# Interface variants of an antibody Fv against a HicB-like antitoxin

The target was a Chloroflexota protein containing a HicB-like antitoxin domain, of the kind found in toxin-antitoxin systems. Its site combined a helical face, where acidic residues surround a hydrophobic patch, with neighbouring strands and loops.

Target sequence: MSKLVIPVEIEPLEEGGYLAACDAIQGCHAEGETVAEALENLEDVARILLELRREDGLPFPENLQPLEPGAVIKAQLVVTVAE

Starting Fv: VH: EVQLVESGGGLVQPGGSLRLSCAASGFTFNDFIMNWVRQAPGKGLEWVGEIFKRKGVTTTHYAESVKGRFTISRDDSKNSLYLQMNSLKTEDTAVYYCARAVPVFGVRGPYRGLFDPWGQGTTVTVSS VL: DIVMTQTPLSLSVTPGQPASISCKSSQSVQDSNGFNILNWVLQKPGQSPQRLIYEASLRASGVPDRFSGSGSGTDFTLKISRVEAEDVGVYYCMQGYSPVTFGQGTKLEIK

Modelled complex:
Amino acid sequence: MSKLVIPVEIEPLEEGGYLAACDAIQGCHAEGETVAEALENLEDVARILLELRREDGLPFPENLQPLEPGAVIKAQLVVTVAE
Amino acid sequence: EVQLVESGGGLVQPGGSLRLSCAASGFTFNDFIMNWVRQAPGKGLEWVGEIFKRKGVTTTHYAESVKGRFTISRDDSKNSLYLQMNSLKTEDTAVYYCARAVPVFGVRGPYRGLFDPWGQGTTVTVSS
Amino acid sequence: DIVMTQTPLSLSVTPGQPASISCKSSQSVQDSNGFNILNWVLQKPGQSPQRLIYEASLRASGVPDRFSGSGSGTDFTLKISRVEAEDVGVYYCMQGYSPVTFGQGTKLEIK
């Protein structure tokens, strides 16, 4: 099993919830009610799409980097705070 | 190397029962929505139903034409999908395919994306 | 249930010529983010159905670039820019909401 780091963009939706997407992987998008849920769903979609490419003998898209020892993954969260 | 293989088809009388199996190999069975789709002789494709298991929750959905008579189940230890068909009617005569569907995660739950692969099909004939 | 209507139900095409198949849904198959939950599948003579297009316009792996999908909401089109002999079969559109529904199929033949 290999671990890959994928680039992700997350946008809040006007109707509520969040859309996560990885443009490096065709068709890789997922919604969630929270940022955490959108990311969890996107991880499943990304894994599935990459496994489908492997099934067909295709290379993984560029911009996917192996997770290296000592790597740092930087992220941002959306936090709701009561007044 | 990814395969879906249906089995269990045959000739059965109206009112009878039959159990179809779909053996999956070459992929992570639990990641996908698994479907049964049928095709009556000389006709188009008709979705029969689906099963999806994620995070310990199993959901099933059925076409209205089979609801209450057909039951979809899975056995993850055997990478197998099943269709139990009861109270069979002549209208149920068809080739039955299993098909893997990619889930599409929307806010209100998963939708059904790419159907790939499809099995070779198994034939069910319901006649007197 | 969302009814999927295909036109034409049959067409004959000279090899090398284009083909176009329309699919209309009785209600929108577009989700809240603008993604269309609409697929195209091909069933070649004597074979199981096989993948072509998902999300209305994305080619599945291994599908030649002469196949293209377009449309949004309720109106969708599959185009083959130059039909080849291997393209004969029945083309189905399908939508991925529950219950899943298929169009009637369009039989493509070579004349």
């Amino acid at each position: 099993m290999s671990k890959l780091v994928i680039p992700v963009e997350i946008e809040p939706l006007e109707e509520g919830g969040y859309l996560a997407a990885c443009d490096a992987i065709q068709g890789c998008h997922a919604e969630g009610e929270t940022v955490a849920e959108a990311l969890e769903n996107l991880e499943d979609v990304a894994r599935i799409l990459l496994e489908l490419r492997r099934e067909d003998g295709l290379p993984f898209p560029e911009n996917l980097q192996p997770l290296e020892p000592g790597a740092v993954i930087k992220a941002q969260l959306v936090v709701t705070v009561a007044e | 190397e990814v395969q879906l293989v249906e089995s269990g088809g045959g000739l059965v009388q109206p009112g009878g029962s039959l159990r179809l199996s779909c053996a999956a190999s070459g992929f992570t069975f639990n990641d996908f929505i698994m479907n049964w789709v049928r095709q009556a002789p000389g006709k188009g494709l008709e979705w029969v139903g689906e099963i999806f298991k994620r995070k310990g929750v199993t959901t099933t959905h059925y076409a209205e034409s089979v609801k209450g008579r057909f039951t979809i189940s899975r056995d993850d230890s055997k990478n197998s999908l099943y269709l139990q068909m009861n109270s069979l009617k002549t209208e149920d005569t068809a080739v039955y395919y299993c098909a893997r569907a990619v889930p599409v995660f929307g806010v209100r739950g998963p939708y059904r994306g790419l159907f790939d692969p499809w099995g070779q099909g198994t034939t069910v004939t319901v006649s007197s | 249930d969302i009814v999927m209507t295909q036109t034409p139900l049959s067409l004959s095409v000279t090899p090398g010529q284009p083909a176009s198949i329309s699919c209309k849904s009785s209600q929108s198959v577009q989700d809240s983010n603008g993604f269309n939950i609409l697929n195209w599948v091909l069933q070649k003579p004597g074979q199981s159905p096989q993948r072509l297009i998902y999300e209305a316009s994305l080619r599945a792996s291994g599908v030649p670039d002469r196949f293209s999908g377009s449309g949004s909401g309720t109106d969708f089109t599959l185009k083959i820019s130059r039909v080849e002999a291997e393209d004969v079969g029945v083309y189905y559109c399908m939508q991925g909401y529950s219950p899943v529904t298929f169009g009637q199929g369009t039989k493509l033949e070579i004349k």

All structures and binding effects described here were predicted by computation, not measured. The prefixes H: and L: mark the antibody's heavy and light chains, each numbered sequentially, and unprefixed residues belong to the target. Each candidate was made from, and compared with, the best design so far, called the reference.

## CDR-L1 and the target strands

The first candidate, L:Asn33Ser, outperformed the starting design in silico. In CDR-L1, the asparagine had rested against Leu13 and Glu31 and hydrogen-bonded to the latter. Serine lay against Leu19 and bonded to Glu31 through both side chain and backbone, while neighbouring L:Ser32 gained its own bond to Glu31. The shorter side chain probably let the loop present its hydrogen-bond donors more effectively. This candidate became the reference.

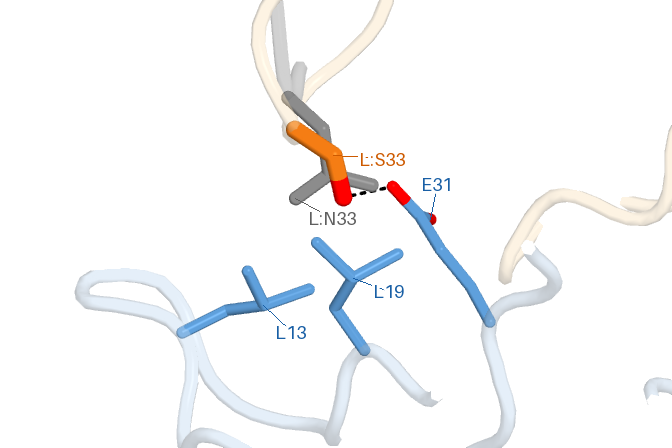
L:Asn33Ser is shown with the old side chain in gray, the new one in orange, and target residues Leu13, Leu19 and Glu31 in blue. In every panel, a dashed line is a polar contact in that particular model; only those that persist from model to model count as bonds in the text.

## The heavy-chain loops

H:Pro103Leu, in CDR-H3, underperformed the reference in silico by a wide margin. Proline had sat against Ile48 on the helical face, whereas leucine only grazed Val45. In addition, H:Phe105 lost its packing against Val45, and L:Ser33 its backbone bond to Glu31. These wider losses suggested that the rigid proline held the loop in a shape on which other contacts depended.

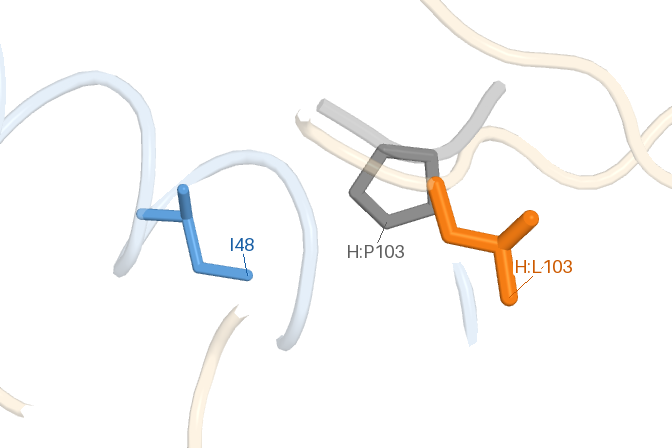
H:Pro103Leu is shown beside target Ile48.

With H:Phe105His, the design also underperformed in silico. Histidine preserved the phenylalanine's contacts with Asn41 and Val45, as well as its main-chain hydrogen bond to the Glu31 backbone, so the contact pattern did not explain the result. A smaller, more polar ring may have been a poorer partner for hydrophobic Val45.

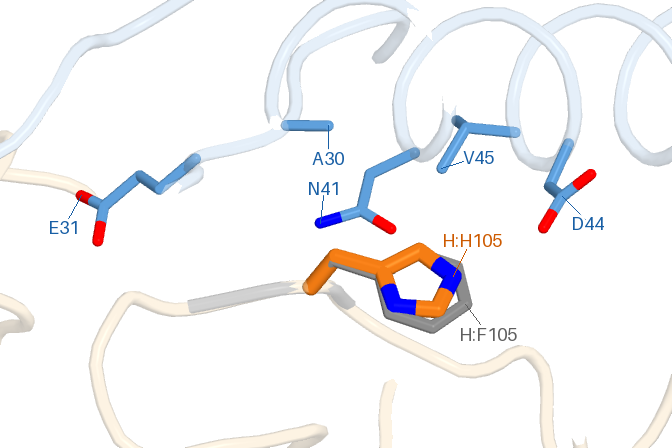
H:Phe105His is shown among target Ala30, Glu31, Asn41, Asp44 and Val45.

The CDR-H1 change H:Asp31Phe performed about as well as the reference and was not kept. Aspartate had formed a salt bridge with Arg47 and touched Ile48. Phenylalanine spread across Arg47, Ile48 and Glu51, and H:Thr28 gained a hydrogen bond to Glu51. The new contacts apparently offset the lost charge pair.

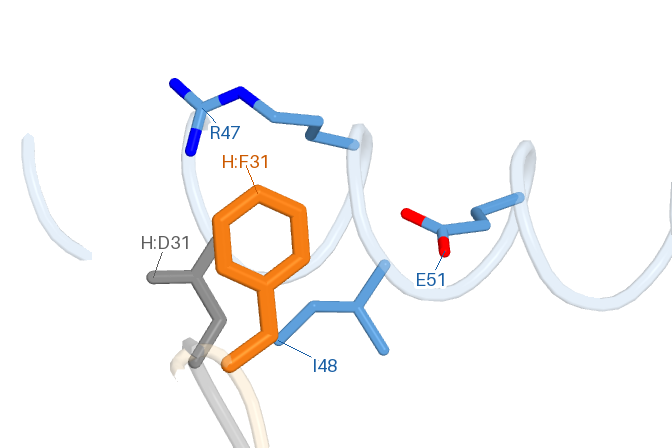
H:Asp31Phe is shown with target Arg47, Ile48 and Glu51.

A candidate combining H:Val107His and H:Leu114Tyr in CDR-H3 underperformed in silico. Histidine retained the valine's backbone bond to Glu31 but not its packing against that residue. Tyrosine, like the leucine it replaced, only brushed Leu52, and H:Phe105 gained contact with Ala30. The lost packing was a plausible cause, although neither change was tested alone.

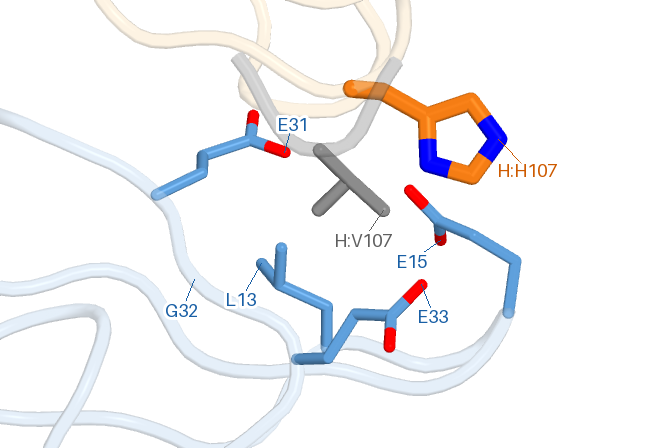
H:Val107His is shown near target Leu13, Glu15, Glu31, Gly32 and Glu33.

Elsewhere in that loop, H:Val102Asp underperformed the reference in silico. Valine had nestled against Ile48, while aspartate made only marginal contact with Ile48, Leu49 and Leu52. A carboxylate among these nonpolar side chains would probably lose hydration without finding a polar partner. None of these heavy-chain changes was carried forward.

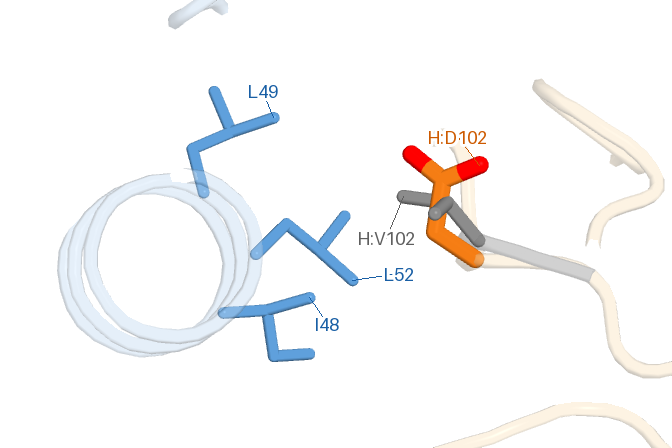
H:Val102Asp is shown with target Ile48, Leu49 and Leu52.

## CDR-L1, CDR-L2 and the adjoining framework

Made together, L:Ser33Arg and L:Arg59Gln underperformed in silico and were discarded. The new L:Arg33 lay against Leu13 and Leu19 but lacked the serine's hydrogen bonds to Glu31, and it formed no salt bridge despite its complementary charge. In CDR-L2, the backbone bond from L:Arg59 to Gln26 gave way to a glancing contact. Either loss could have contributed.

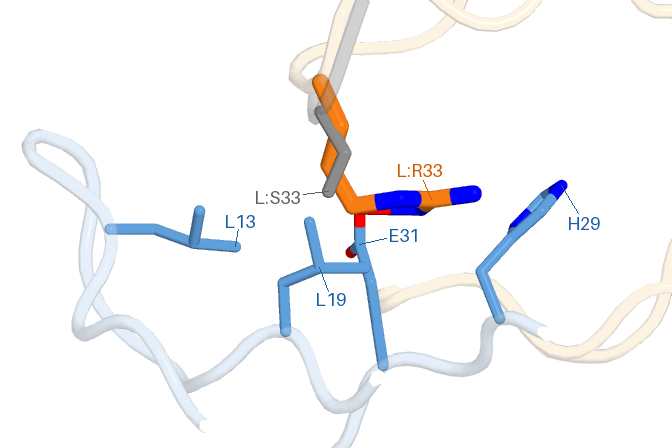
L:Ser33Arg is shown with target Leu13, Leu19, His29 and Glu31.

The framework change L:Tyr54Asn roughly matched the reference in silico. Tyrosine had hydrogen-bonded to Gln26 in a target loop, whereas the shorter asparagine made no lasting contact with the target. That bond therefore seemed to add little to predicted binding.

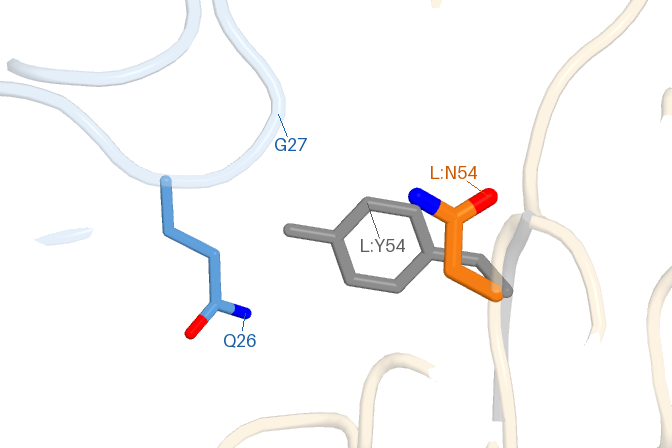
L:Tyr54Asn is shown beside target Gln26 and Gly27.

L:Tyr54Leu likewise came out about level. Leucine gave up the Gln26 bond and found no stable replacement, so a nonpolar side chain appeared as acceptable here as a polar one.

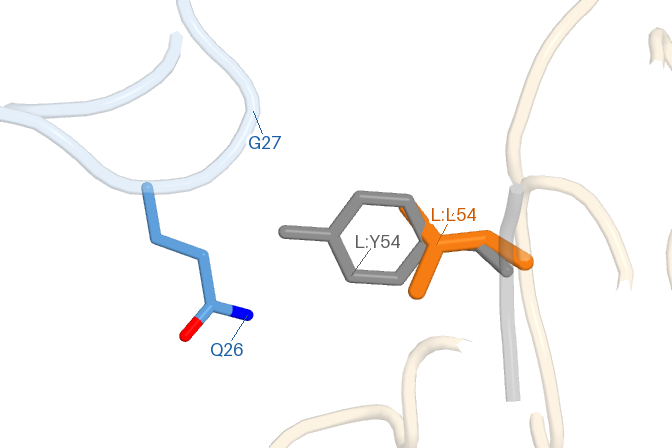
L:Tyr54Leu is shown beside target Gln26 and Gly27.

For L:Tyr54Phe, performance was again essentially unchanged. Phenylalanine kept the ring but, lacking the hydroxyl, merely skimmed Gln26. Hydrogen bonds that compete with water often yield little net benefit, which could account for all three results. The reference retained tyrosine.

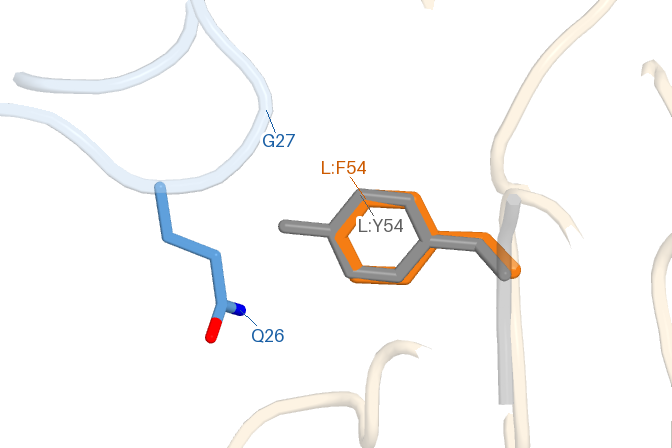
L:Tyr54Phe is shown beside target Gln26 and Gly27.

## Charged surfaces of the helical face and strands

Pairing H:Arg100Thr with L:Ser33Leu gave a candidate that greatly underperformed in silico and was dropped. The complex could not be modelled reliably, leaving the new contacts unknown. In the reference, H:Arg100 of CDR-H3 formed a salt bridge with Glu55, and L:Ser33 bonded to Glu31. The changes removed the charge of one and the hydroxyl of the other, possibly weakening two separate anchors, but their individual costs remained unresolved.

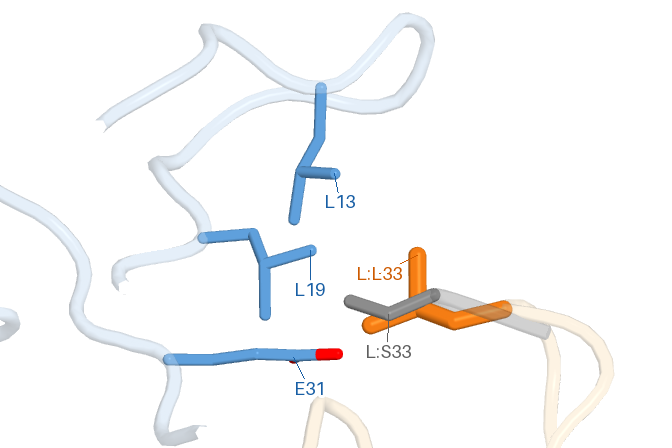
L:Ser33Leu is shown with target Leu13, Leu19 and Glu31.

L:Ser32Lys, in CDR-L1, was on a par with the reference and was not adopted. Serine had bonded to Glu31. Lysine instead reached Leu13 and Glu15 and hydrogen-bonded to the backbones of Glu15 and Gly16, in what appeared to be an even exchange.

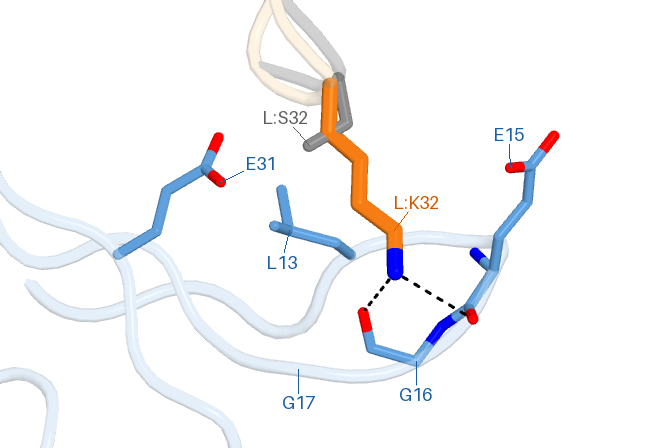
L:Ser32Lys is shown among target Leu13, Glu15, Gly16, Gly17 and Glu31.

The adjacent change L:Asp31Leu outperformed the reference in silico. Aspartate had placed a negative charge close to the target's Glu31. Leucine made only faint contact with that residue, and L:Ser32 lost its hydrogen bond there. With so little contact added, relief of charge repulsion was the likeliest explanation. The change joined L:Asn33Ser in the new reference.

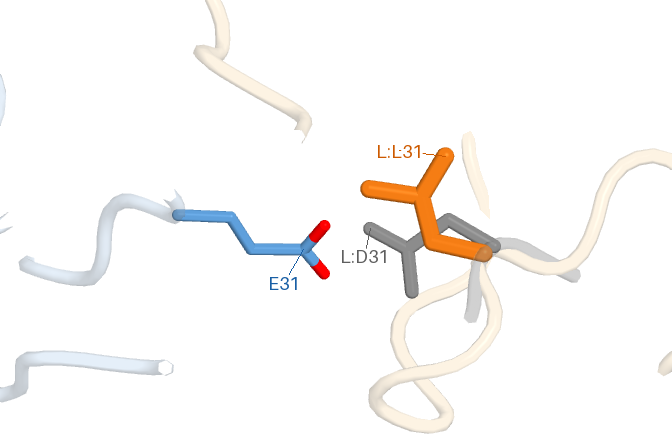
L:Asp31Leu is shown beside target Glu31.

On the heavy chain, H:Asp31Ser made no appreciable difference in silico and was set aside. Serine replaced the salt bridge to Arg47 with a hydrogen bond, stayed against Ile48, and removed a negative charge near Glu51. Unlike its light-chain counterpart, this aspartate had experienced attraction as well as repulsion, and the two losses may have cancelled.

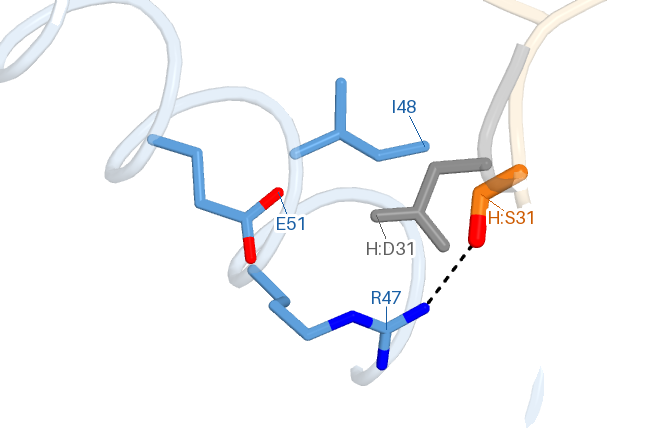
H:Asp31Ser is shown with target Arg47, Ile48 and Glu51.

## CDR-H3 away from the contact surface

A candidate carrying H:Pro110Val and H:Arg112Pro outperformed the reference in silico, and both changes were kept. Neither position contacted the target consistently, before or after. Elsewhere, however, H:Phe105 gained packing against Ala30, L:Leu31 settled against Glu31, and the L:Ser32 backbone bonded to Glu31. Relocating a proline may have reshaped CDR-H3 and improved the seating of both loops, although the benefit could not be assigned to either change alone.

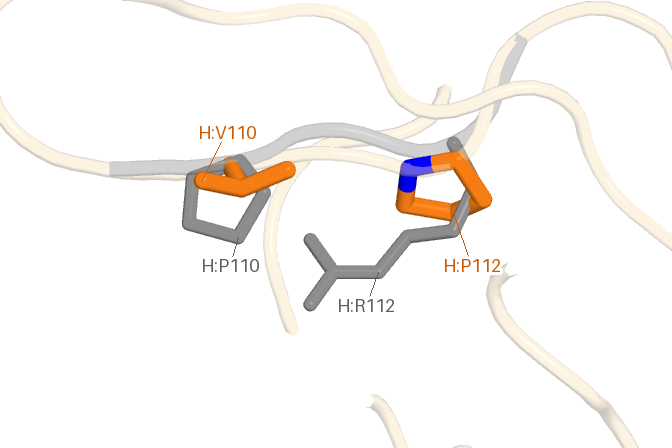
H:Pro110Val and H:Arg112Pro are shown, with no target residue near enough to be drawn.

## The interface as a whole

The best design carried L:Asp31Leu, L:Asn33Ser, H:Pro110Val and H:Arg112Pro. It far outperformed the starting Fv in silico, and its interface was predicted with confidence.

Final Fv: VH: EVQLVESGGGLVQPGGSLRLSCAASGFTFNDFIMNWVRQAPGKGLEWVGEIFKRKGVTTTHYAESVKGRFTISRDDSKNSLYLQMNSLKTEDTAVYYCARAVPVFGVRGVYPGLFDPWGQGTTVTVSS VL: DIVMTQTPLSLSVTPGQPASISCKSSQSVQLSSGFNILNWVLQKPGQSPQRLIYEASLRASGVPDRFSGSGSGTDFTLKISRVEAEDVGVYYCMQGYSPVTFGQGTKLEIK

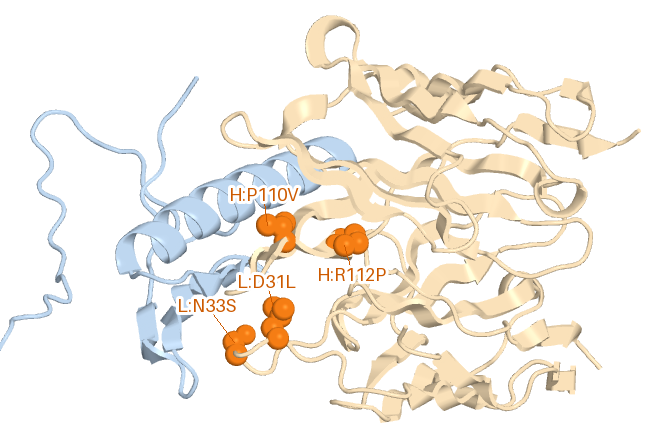
The whole final complex is shown with the target in pale blue, the binder in pale orange, and side chains that differ from the start as orange spheres.

On the helical face, the predictions favored nonpolar CDR-H3 residues: H:Val102 and the rigid H:Pro103 against Ile48, and the aromatic H:Phe105 against Val45. Basic residues met the surrounding acids, pairing H:Arg54 with Asp44, H:Lys55 with Glu40, H:Arg100 with Glu55 and L:Arg51 with Asp56, although none of these bridges was tested in isolation.

Around the target's Glu31, the favored arrangement had a small hydrogen-bond donor at L:33 and an uncharged residue at L:31, alongside backbone bonds from H:Phe105 and H:Val107. Valine at H:110 with proline at H:112 appeared to help indirectly, while H:31, L:32 and L:54 tolerated every substitution tried. The predictions argued against an acid beside Glu31 or in the hydrophobic patch, a polar ring at H:105, and leucine in place of H:Pro103. Less certainly, since the evidence came from paired changes, they also disfavored bulky side chains at L:33.